# Reading a minibinder interface with ribonuclease VapC

The target is VapC, a bacterial ribonuclease from a family of toxin–antitoxin toxins. The site is a mostly helical surface where alanines and larger nonpolar side chains lie among charged residues, most of them acidic.

Target sequence: MIIDTSAVAAILLDEPDMARFAELIAGADCRLMSTAAVPELTMVIEARLGAQGVEDVDRFIEEAAITLIPFDAVQLAMAREAWRRFGKGRRHPAKLNFGDCIAYALSKTSGLPLLFKGDDFARTDVIPA

Starting minibinder, 74 residues: NNRPLNPAERAEVERQLDRLAAVIAQLLLRYLDLRKQRRASGGPRGAEVDRQLATVRRQLKENRSAQAAALARL

Folding the sequences together gives this model.
Amino acid sequence: MIIDTSAVAAILLDEPDMARFAELIAGADCRLMSTAAVPELTMVIEARLGAQGVEDVDRFIEEAAITLIPFDAVQLAMAREAWRRFGKGRRHPAKLNFGDCIAYALSKTSGLPLLFKGDDFARTDVIPA
Amino acid sequence: NNRPLNPAERAEVERQLDRLAAVIAQLLLRYLDLRKQRRASGGPRGAEVDRQLATVRRQLKENRSAQAAALARL
Repeated sequence: MIIDTSAVAAILLDEPDMARFAELIAGADCRLMSTAAVPELTMVIEARLGAQGVEDVDRFIEEAAITLIPFDAVQLAMAREAWRRFGKGRRHPAKLNFGDCIAYALSKTSGLPLLFKGDDFARTDVIPA
Repeated sequence: NNRPLNPAERAEVERQLDRLAAVIAQLLLRYLDLRKQRRASGGPRGAEVDRQLATVRRQLKENRSAQAAALARL
């Protein structure tokens, strides 16, 4: 599965649905996240938990056995297409932000389902995890 | 040892994977709780939490190895 920052944030911020996300991650055959998504996750966690929370991002990626995939030219093309079709401010009801386009791109180029929280990805053509 | 599984054997491996996923999920949640406790502690209490963290990390590694072996049978 491809893991969006929203799923990891739900876990690290102790949100009500954290156990569901932890179970889905634990049961997956593979767990992938874009290297370009980790800065966004780091910024979100640091804003809520401070500098100690940043260490928790690194430790969770290690302990959950999440593989980081380099953001490449194929993903770049797909992320730009995602923005064109589904970006915030487009006519489409999905309102993907910058980080969403990165997670979308890895999901589409790998052919793997995406694990996410919220409604915006559900309004796209990604396969939900 | 890599012979194709019959339907009953496949069902047993899939049940094993379900149990492993549940254990790994609980170990991840326990790991997160221990990290919170570590941030709030020092001295002998911090050393105790570090020992518990090491135990949970070892259990995670062992259960992931079992998960990988079970997946390879499918």

All structures and binding outcomes here are computed predictions, untested by experiment.

Mutations always refer to the binder, and target residues are labelled as such. Each mutant is made from, and compared with, the baseline: the best design so far, initially the starting sequence. Mutations carry forward only when a mutant becomes the new baseline.

## The two helices and the nonpolar patch

Problem: Are p.Ile24Tyr, p.Leu60His and p.Gln67Ala together a good or bad idea for binding?

Solution: Neither, really; predicted binding holds steady. Tyr24 keeps isoleucine's contact with target Ala26 and adds hydrogen bonds to target Arg31 and Ala64. His60 hydrogen-bonds to target Glu63, which leucine only grazes. However, Ala67 loses glutamine's bond to the target Ala26 backbone, and the binder shifts. Gains and losses may cancel.

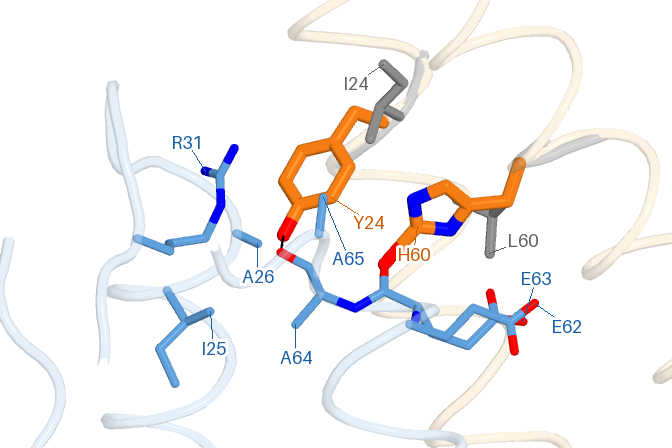
Mutations p.Ile24Tyr and p.Leu60His near target Ala26, Arg31 and Glu63, with the old binder overlaid on the new pose (old side chains gray, new orange, target blue). Each close-up shows one of several predicted models, with close polar atoms joined by dashes; a bond that most other predictions lack is treated as absent in the text.

Problem: Do p.Ala21Phe, p.Ile24Val and p.Arg35Lys render the binder less effective?

Solution: Yes, far less effective, by prediction. In the baseline, Ala21 and Ile24 lie by target Ala26, and Arg35 forms a salt bridge with target Asp56. The mutant cannot be placed reliably, so no single mutation can be blamed.

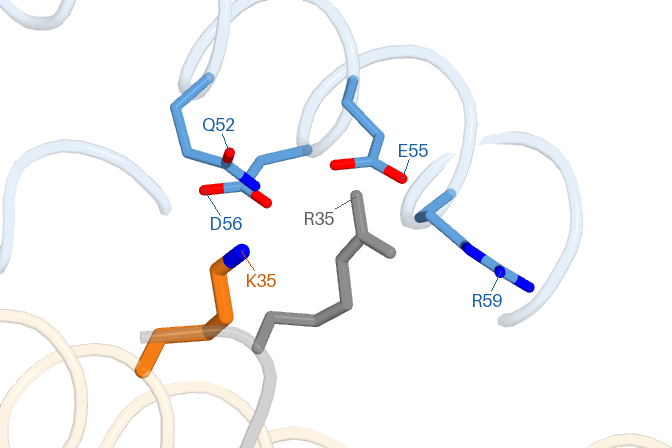
Mutation p.Arg35Lys with target Gln52, Glu55, Asp56 and Arg59.

Problem: What is the expected binding outcome of p.Ala25Val?

Solution: Probably diminished binding. On helix 1, Val25 keeps alanine's contact with target Glu23 and adds target Ala26, but binder Leu28 trades target Ala64 for Phe60, and binder Leu29 loses target Ala22. The branched side chain may disturb its neighbours' fit.

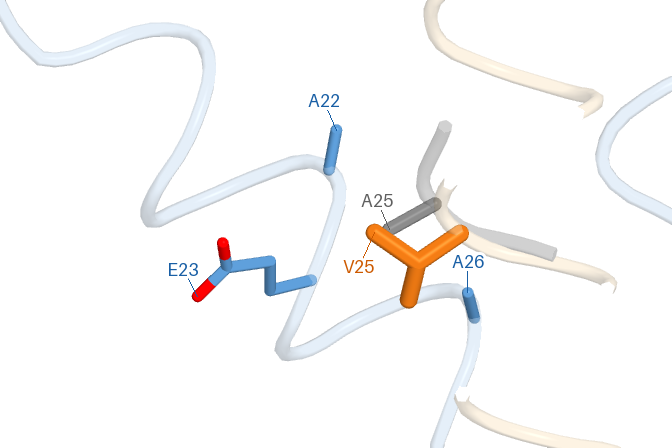
Mutation p.Ala25Val with target Ala22, Glu23 and Ala26.

Problem: For binding, is p.Leu28Arg an upgrade or a downgrade?

Solution: A large predicted downgrade. Leu28 rests against target Ala64, and with arginine no dependable complex emerges. This nonpolar patch probably offers nothing to offset the cost of burying a charge.

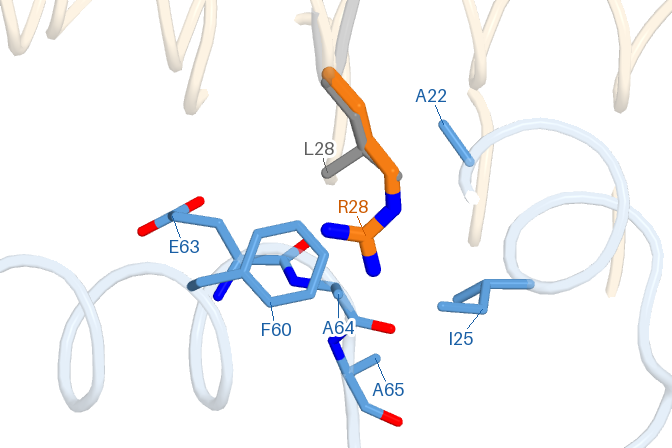
Mutation p.Leu28Arg, overlaid on the earlier pose, near target Ile25, Phe60 and Ala64.

Problem: Are p.Ala25Leu, p.Leu32Ala and p.Arg57Met tolerated without loss of affinity?

Solution: No, modelled affinity falls. Leu25 reaches target Ala22 as well as Glu23, but Ala32 gives up most of leucine's contact with target Ile11, Met18 and Phe60. Met57 cannot keep arginine's salt bridges to target Glu62 and Glu63. Any of these changes could contribute.

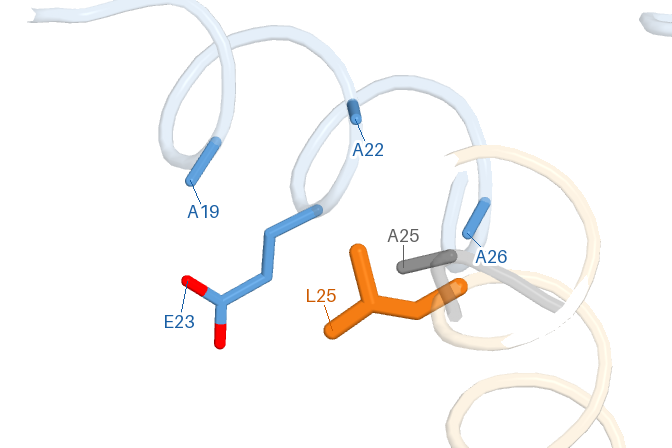
Mutation p.Ala25Leu with target Ala19, Ala22, Glu23 and Ala26.

Problem: In which direction, if any, does binding change with p.Ala21Glu, p.Leu29Ala and p.Gln67Tyr?

Solution: Steeply downward, in the prediction. Baseline Leu29 covers target Ala19 and Ala22, while Ala21 and Gln67 sit by target Ala26. Lost nonpolar contact is one possible cause, but the mutant's placement is too uncertain to tell.

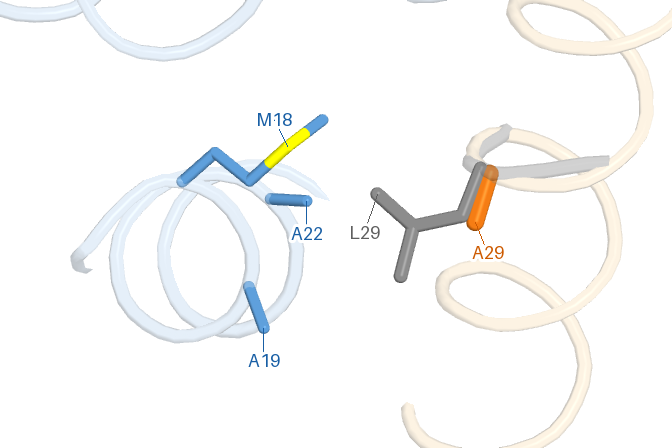
Mutation p.Leu29Ala, overlaid on the earlier pose, with target Met18, Ala19 and Ala22.

## Around target Glu62 and Glu63

Problem: Is p.Arg57Asn a good or bad idea for binding?

Solution: Neither; computed binding stays about level. On helix 2, Asn57 replaces the salt bridges to target Glu62 and Glu63 with a hydrogen bond to the latter. Those bridges appear dispensable, perhaps because water competes for the charges.

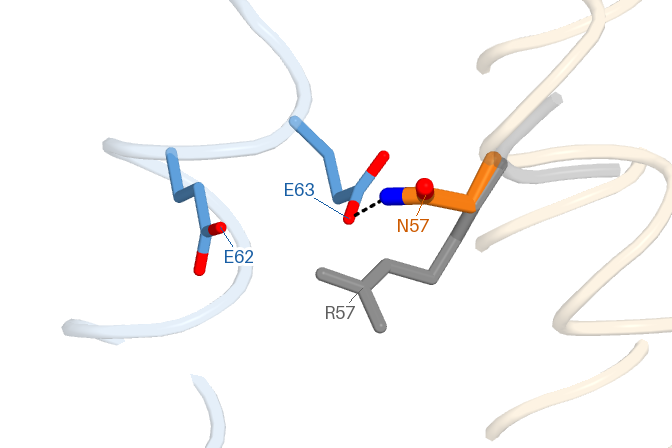
Mutation p.Arg57Asn with target Glu62 and Glu63.

Problem: Do p.Ala22Pro, p.Leu32Ala and p.Arg57Glu render the binder less effective?

Solution: No, it is predicted to be more effective, and this mutant becomes the baseline. The contacts do not explain why. Binder position 22 makes no lasting contact before or after, Ala32 merely brushes target Ile11, and Glu57 exchanges salt bridges for a like charge beside target Glu63. Binder Arg35 gains packing against target Asp56, but credit belongs only to the combination.

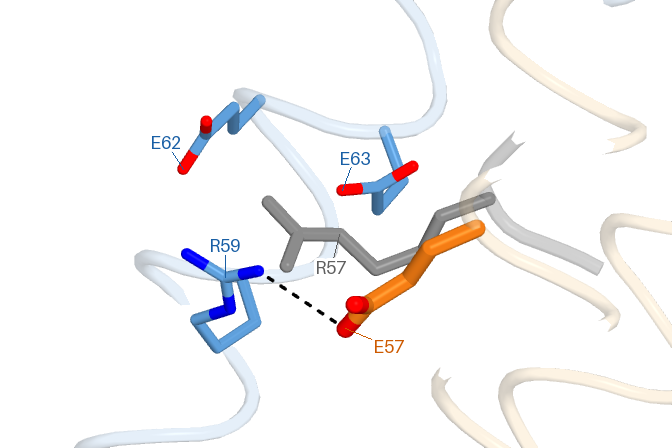
Mutation p.Arg57Glu with target Arg59, Glu62 and Glu63.

Problem: What is the expected outcome of p.Tyr31Asn, p.Glu57Tyr and p.Leu71Arg?

Solution: Weaker binding is expected. Tyr57 removes the like charge and hydrogen-bonds to target Glu62. Arg71 adds a salt bridge to leucine's partner, target Asp29, but nears positive target Arg31. Asn31 hydrogen-bonds to target Glu63 yet loses the ring's packing there and against target Arg59. New polar bonds may not repay such costs.

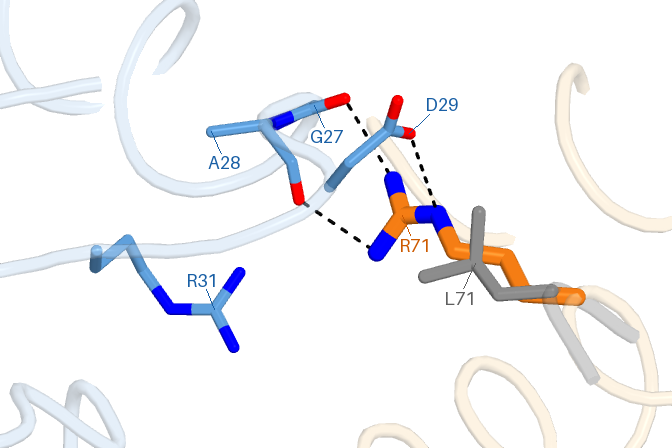
Mutation p.Leu71Arg with target Gly27, Ala28, Asp29 and Arg31.

Problem: Is p.Tyr31Gln an upgrade or a downgrade for binding?

Solution: A large downgrade, as modelled. Tyr31 lies against target Arg59 and Glu63, whereas Gln31 holds no consistent contact and the binder sits differently. The broad ring probably helps seat helix 1 in a way that a flexible amide cannot.

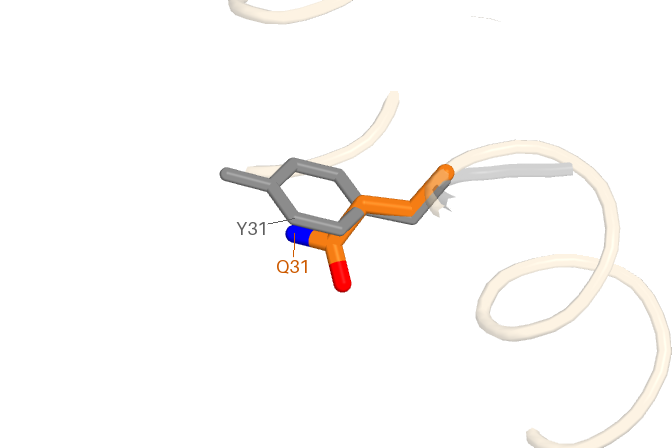
Mutation p.Tyr31Gln, with the old binder overlaid on the new pose and no target residue close enough to draw.

## Along helix 1 and across to helix 2

Problem: Are p.Ala21Tyr, p.Ala32Trp and p.Arg39Ile tolerated without loss of affinity?

Solution: No, predicted affinity drops sharply. Where the alanines make only glancing contact, Tyr21 meets target Gly27 and Trp32 reaches target Ile11, Leu12, Asp56 and Phe60. Ile39 retains target Gln52 but loses the salt bridge to target Asp56. That loss, or crowding by the rings, may outweigh the added surface.

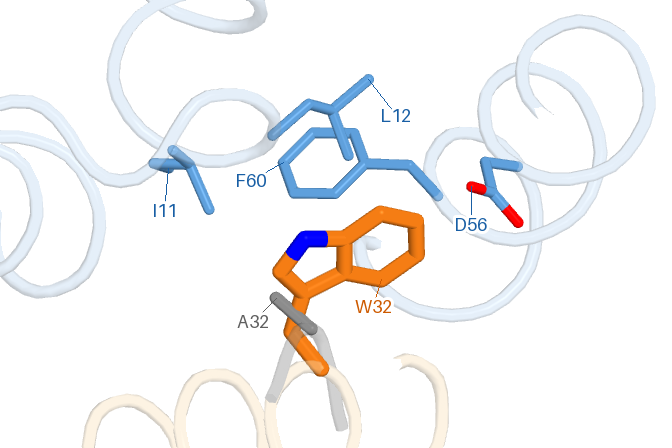
Mutation p.Ala32Trp with target Ile11, Leu12, Asp56 and Phe60.

Problem: Which way, if at all, does binding move with p.Ala25Leu, p.Arg35His and p.Arg39Gly?

Solution: Downward: computed binding deteriorates greatly. No trustworthy arrangement is found. Both arginines that pair with target Asp56 are gone, glycine may loosen the helix, and Leu25 may crowd target Glu23, but these effects cannot be separated.

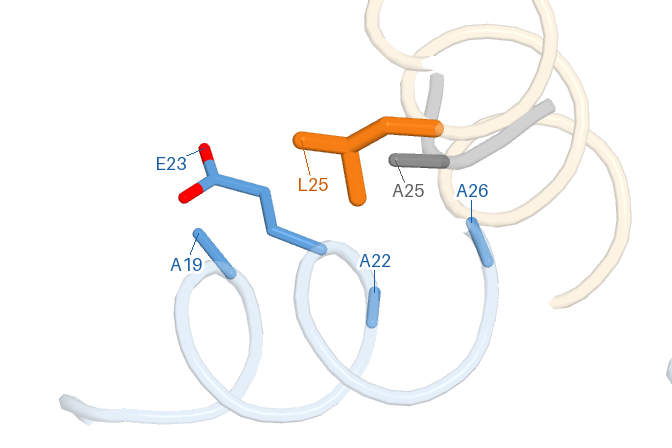
Mutation p.Ala25Leu, overlaid on the earlier pose, near target Ala22, Glu23 and Ala26.

Problem: Is p.Glu12Arg a good or bad idea for binding?

Solution: Neither, really; modelled binding is about the same. Neither side chain engages the target from this early part of helix 1, which probably explains the tolerance. Binder Arg64 moves its hydrogen bond from the backbone of target Glu63 to that of Ala64 without evident cost.

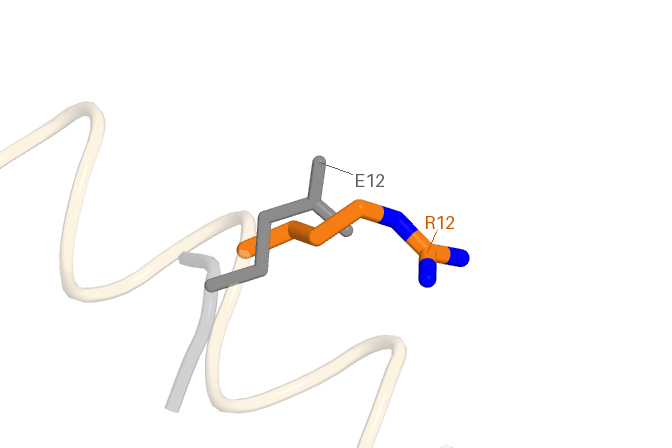
Mutation p.Glu12Arg, with no target residue near enough to show.

Problem: Do p.Ala25Leu, p.Leu28Ala and p.Leu71Asp make the binder less effective?

Solution: Yes, predicted binding is far weaker. With no credible docked structure, only the old contacts offer clues. Ala28 is probably too short to replace leucine against target Phe60 and Ala64, Asp71 could repel target Asp29, and Leu25 adds bulk beside target Glu23.

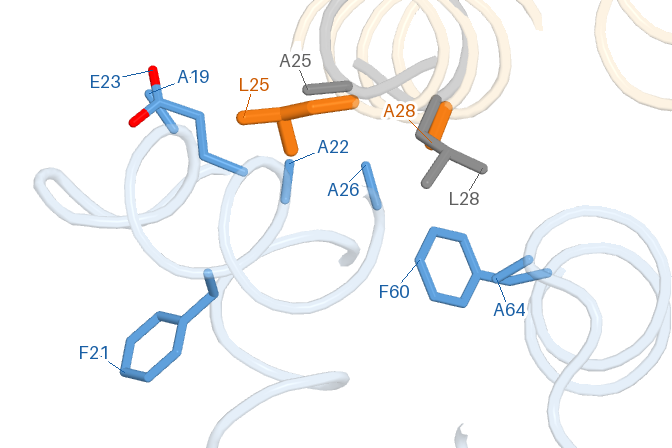
Mutations p.Ala25Leu and p.Leu28Ala, overlaid on the earlier pose, near target Glu23, Phe60 and Ala64.

Problem: What binding outcome is expected from p.Arg39Ala, p.Leu60Met and p.Leu71Phe?

Solution: Greatly diminished binding is expected. Ala39 loses target Gln52 and Asp56, and Met60 loses a faint contact with target Glu63. The binder shifts, and Phe71 meets target Val74, Met78 and Thr109 instead of Asp29. Removing Arg39 may release an anchor, though that mutation is not isolated.

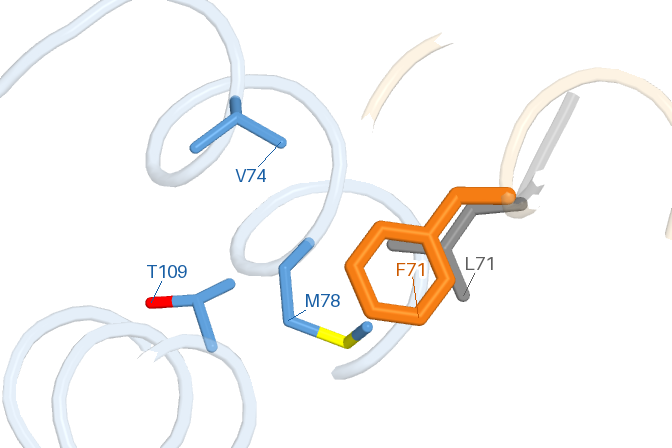
Mutation p.Leu71Phe with target Val74, Met78 and Thr109, the old binder overlaid on the new pose.

Problem: Is the mutant with p.Leu28Trp, p.Tyr31Gln and p.Gln67Thr an upgrade or a downgrade?

Solution: A severe predicted downgrade. The binder moves, and the new side chains keep none of the old contacts with target Ala26, Arg59, Phe60, Glu63 and Ala64. Since p.Tyr31Gln is very damaging alone, it could suffice to explain this.

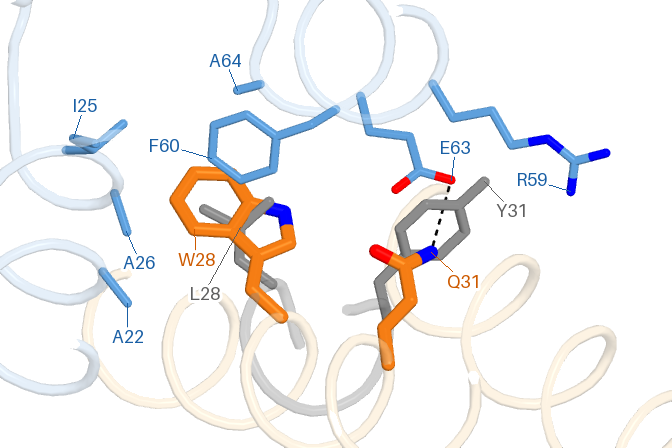
Mutations p.Leu28Trp and p.Tyr31Gln near target Arg59, Phe60, Glu63 and Ala64.

## Around target Asp56 and beyond

Problem: Are p.Ala21Val, p.Arg35Pro and p.Leu60Val tolerated without loss of affinity?

Solution: No, computed affinity declines. Val21 makes fuller contact with target Ala26 and Gly27, while position 60 still only skims target Glu63. Pro35 touches target Asp56 but loses arginine's salt bridges to target Glu55 and Asp56. Lacking a backbone NH, proline may also distort this contact-bearing stretch of helix.

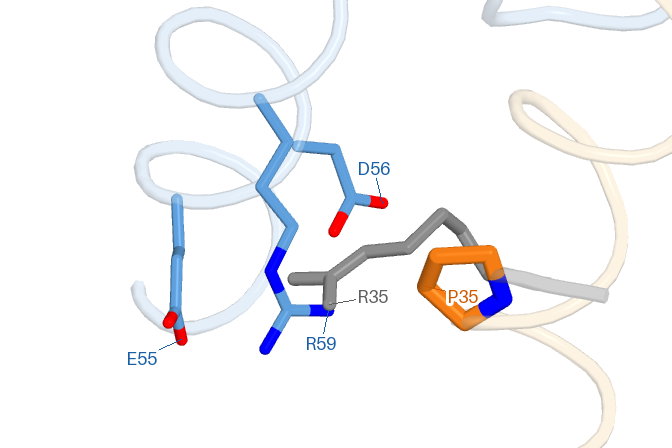
Mutation p.Arg35Pro with target Glu55, Asp56 and Arg59.

Problem: In which direction, if any, does p.Arg35Met move binding?

Solution: Upward: predicted binding improves, and this mutant becomes the baseline. Arg35 pairs with target Glu55 and Asp56 but also sits near positive target Arg59. Met35 lies against target Asp56 and Arg59, and binder Arg39 gains contact with target Leu49. A long, neutral, helix-friendly side chain plausibly keeps the packing while removing repulsion.

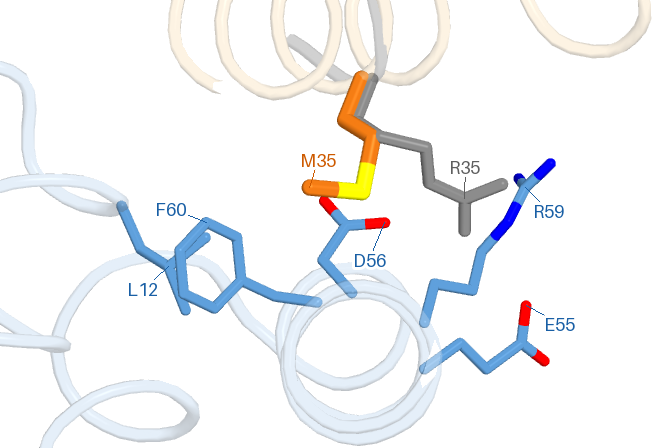
Mutation p.Arg35Met near target Glu55, Asp56, Arg59 and Phe60.

Problem: Is p.Arg45Glu a good or bad idea for binding?

Solution: Neither; predicted binding holds steady, and the baseline stays. Position 45 on helix 2 makes no sustained target contact with either side chain, so its charge probably matters little.

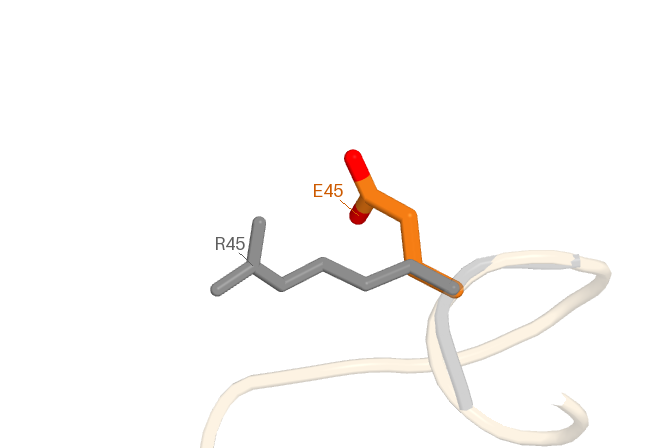
Mutation p.Arg45Glu, with no target residue within drawing range.

## The whole interface

The best design carries p.Ala22Pro, p.Leu32Ala, p.Arg35Met and p.Arg57Glu. It ranks far above the start, with a confidently predicted interface.

Final sequence: NNRPLNPAERAEVERQLDRLAPVIAQLLLRYADLMKQRRASGGPRGAEVDRQLATVERQLKENRSAQAAALARL

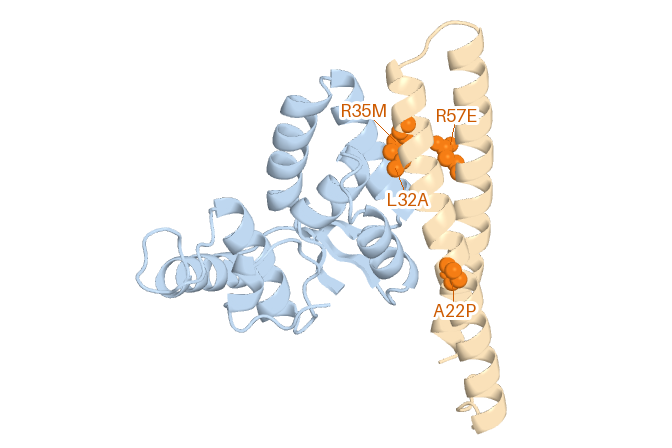
The final complex, with the target pale blue, the binder pale orange and side chains that differ from the start as orange spheres.

The predictions favor a helix 1 with a close nonpolar fit: Ile24 against target Ala26, Leu28 against target Ala64, and Leu29 across target Met18, Ala19 and Ala22. The clearest evidence, from single mutations, supports a small residue at binder position 25, leucine over arginine at 28, tyrosine at 31 against target Arg59 and Glu63, and neutral methionine at 35.

Around this core, binder Lys36 and Arg39 pair with target Asp14 and Asp56, respectively. On helix 2, Arg64 bonds to target Glu63, Gln67 bonds to the target Ala26 backbone, and Leu71 rests on target Asp29. These are reasonable to keep, although none is mutated alone. Position 57 is more permissive, and its glutamate pairs with target Arg59 in the final model. Binder Pro22, Ala32 and Glu57 are supported only as a set.

The predictions argue against bulk at binder position 25, a positive charge at 28 and loss of the ring at 31, and more tentatively against removing Arg39. They favor a snug fit and attention to neighbouring charges over simply adding hydrogen bonds and salt bridges.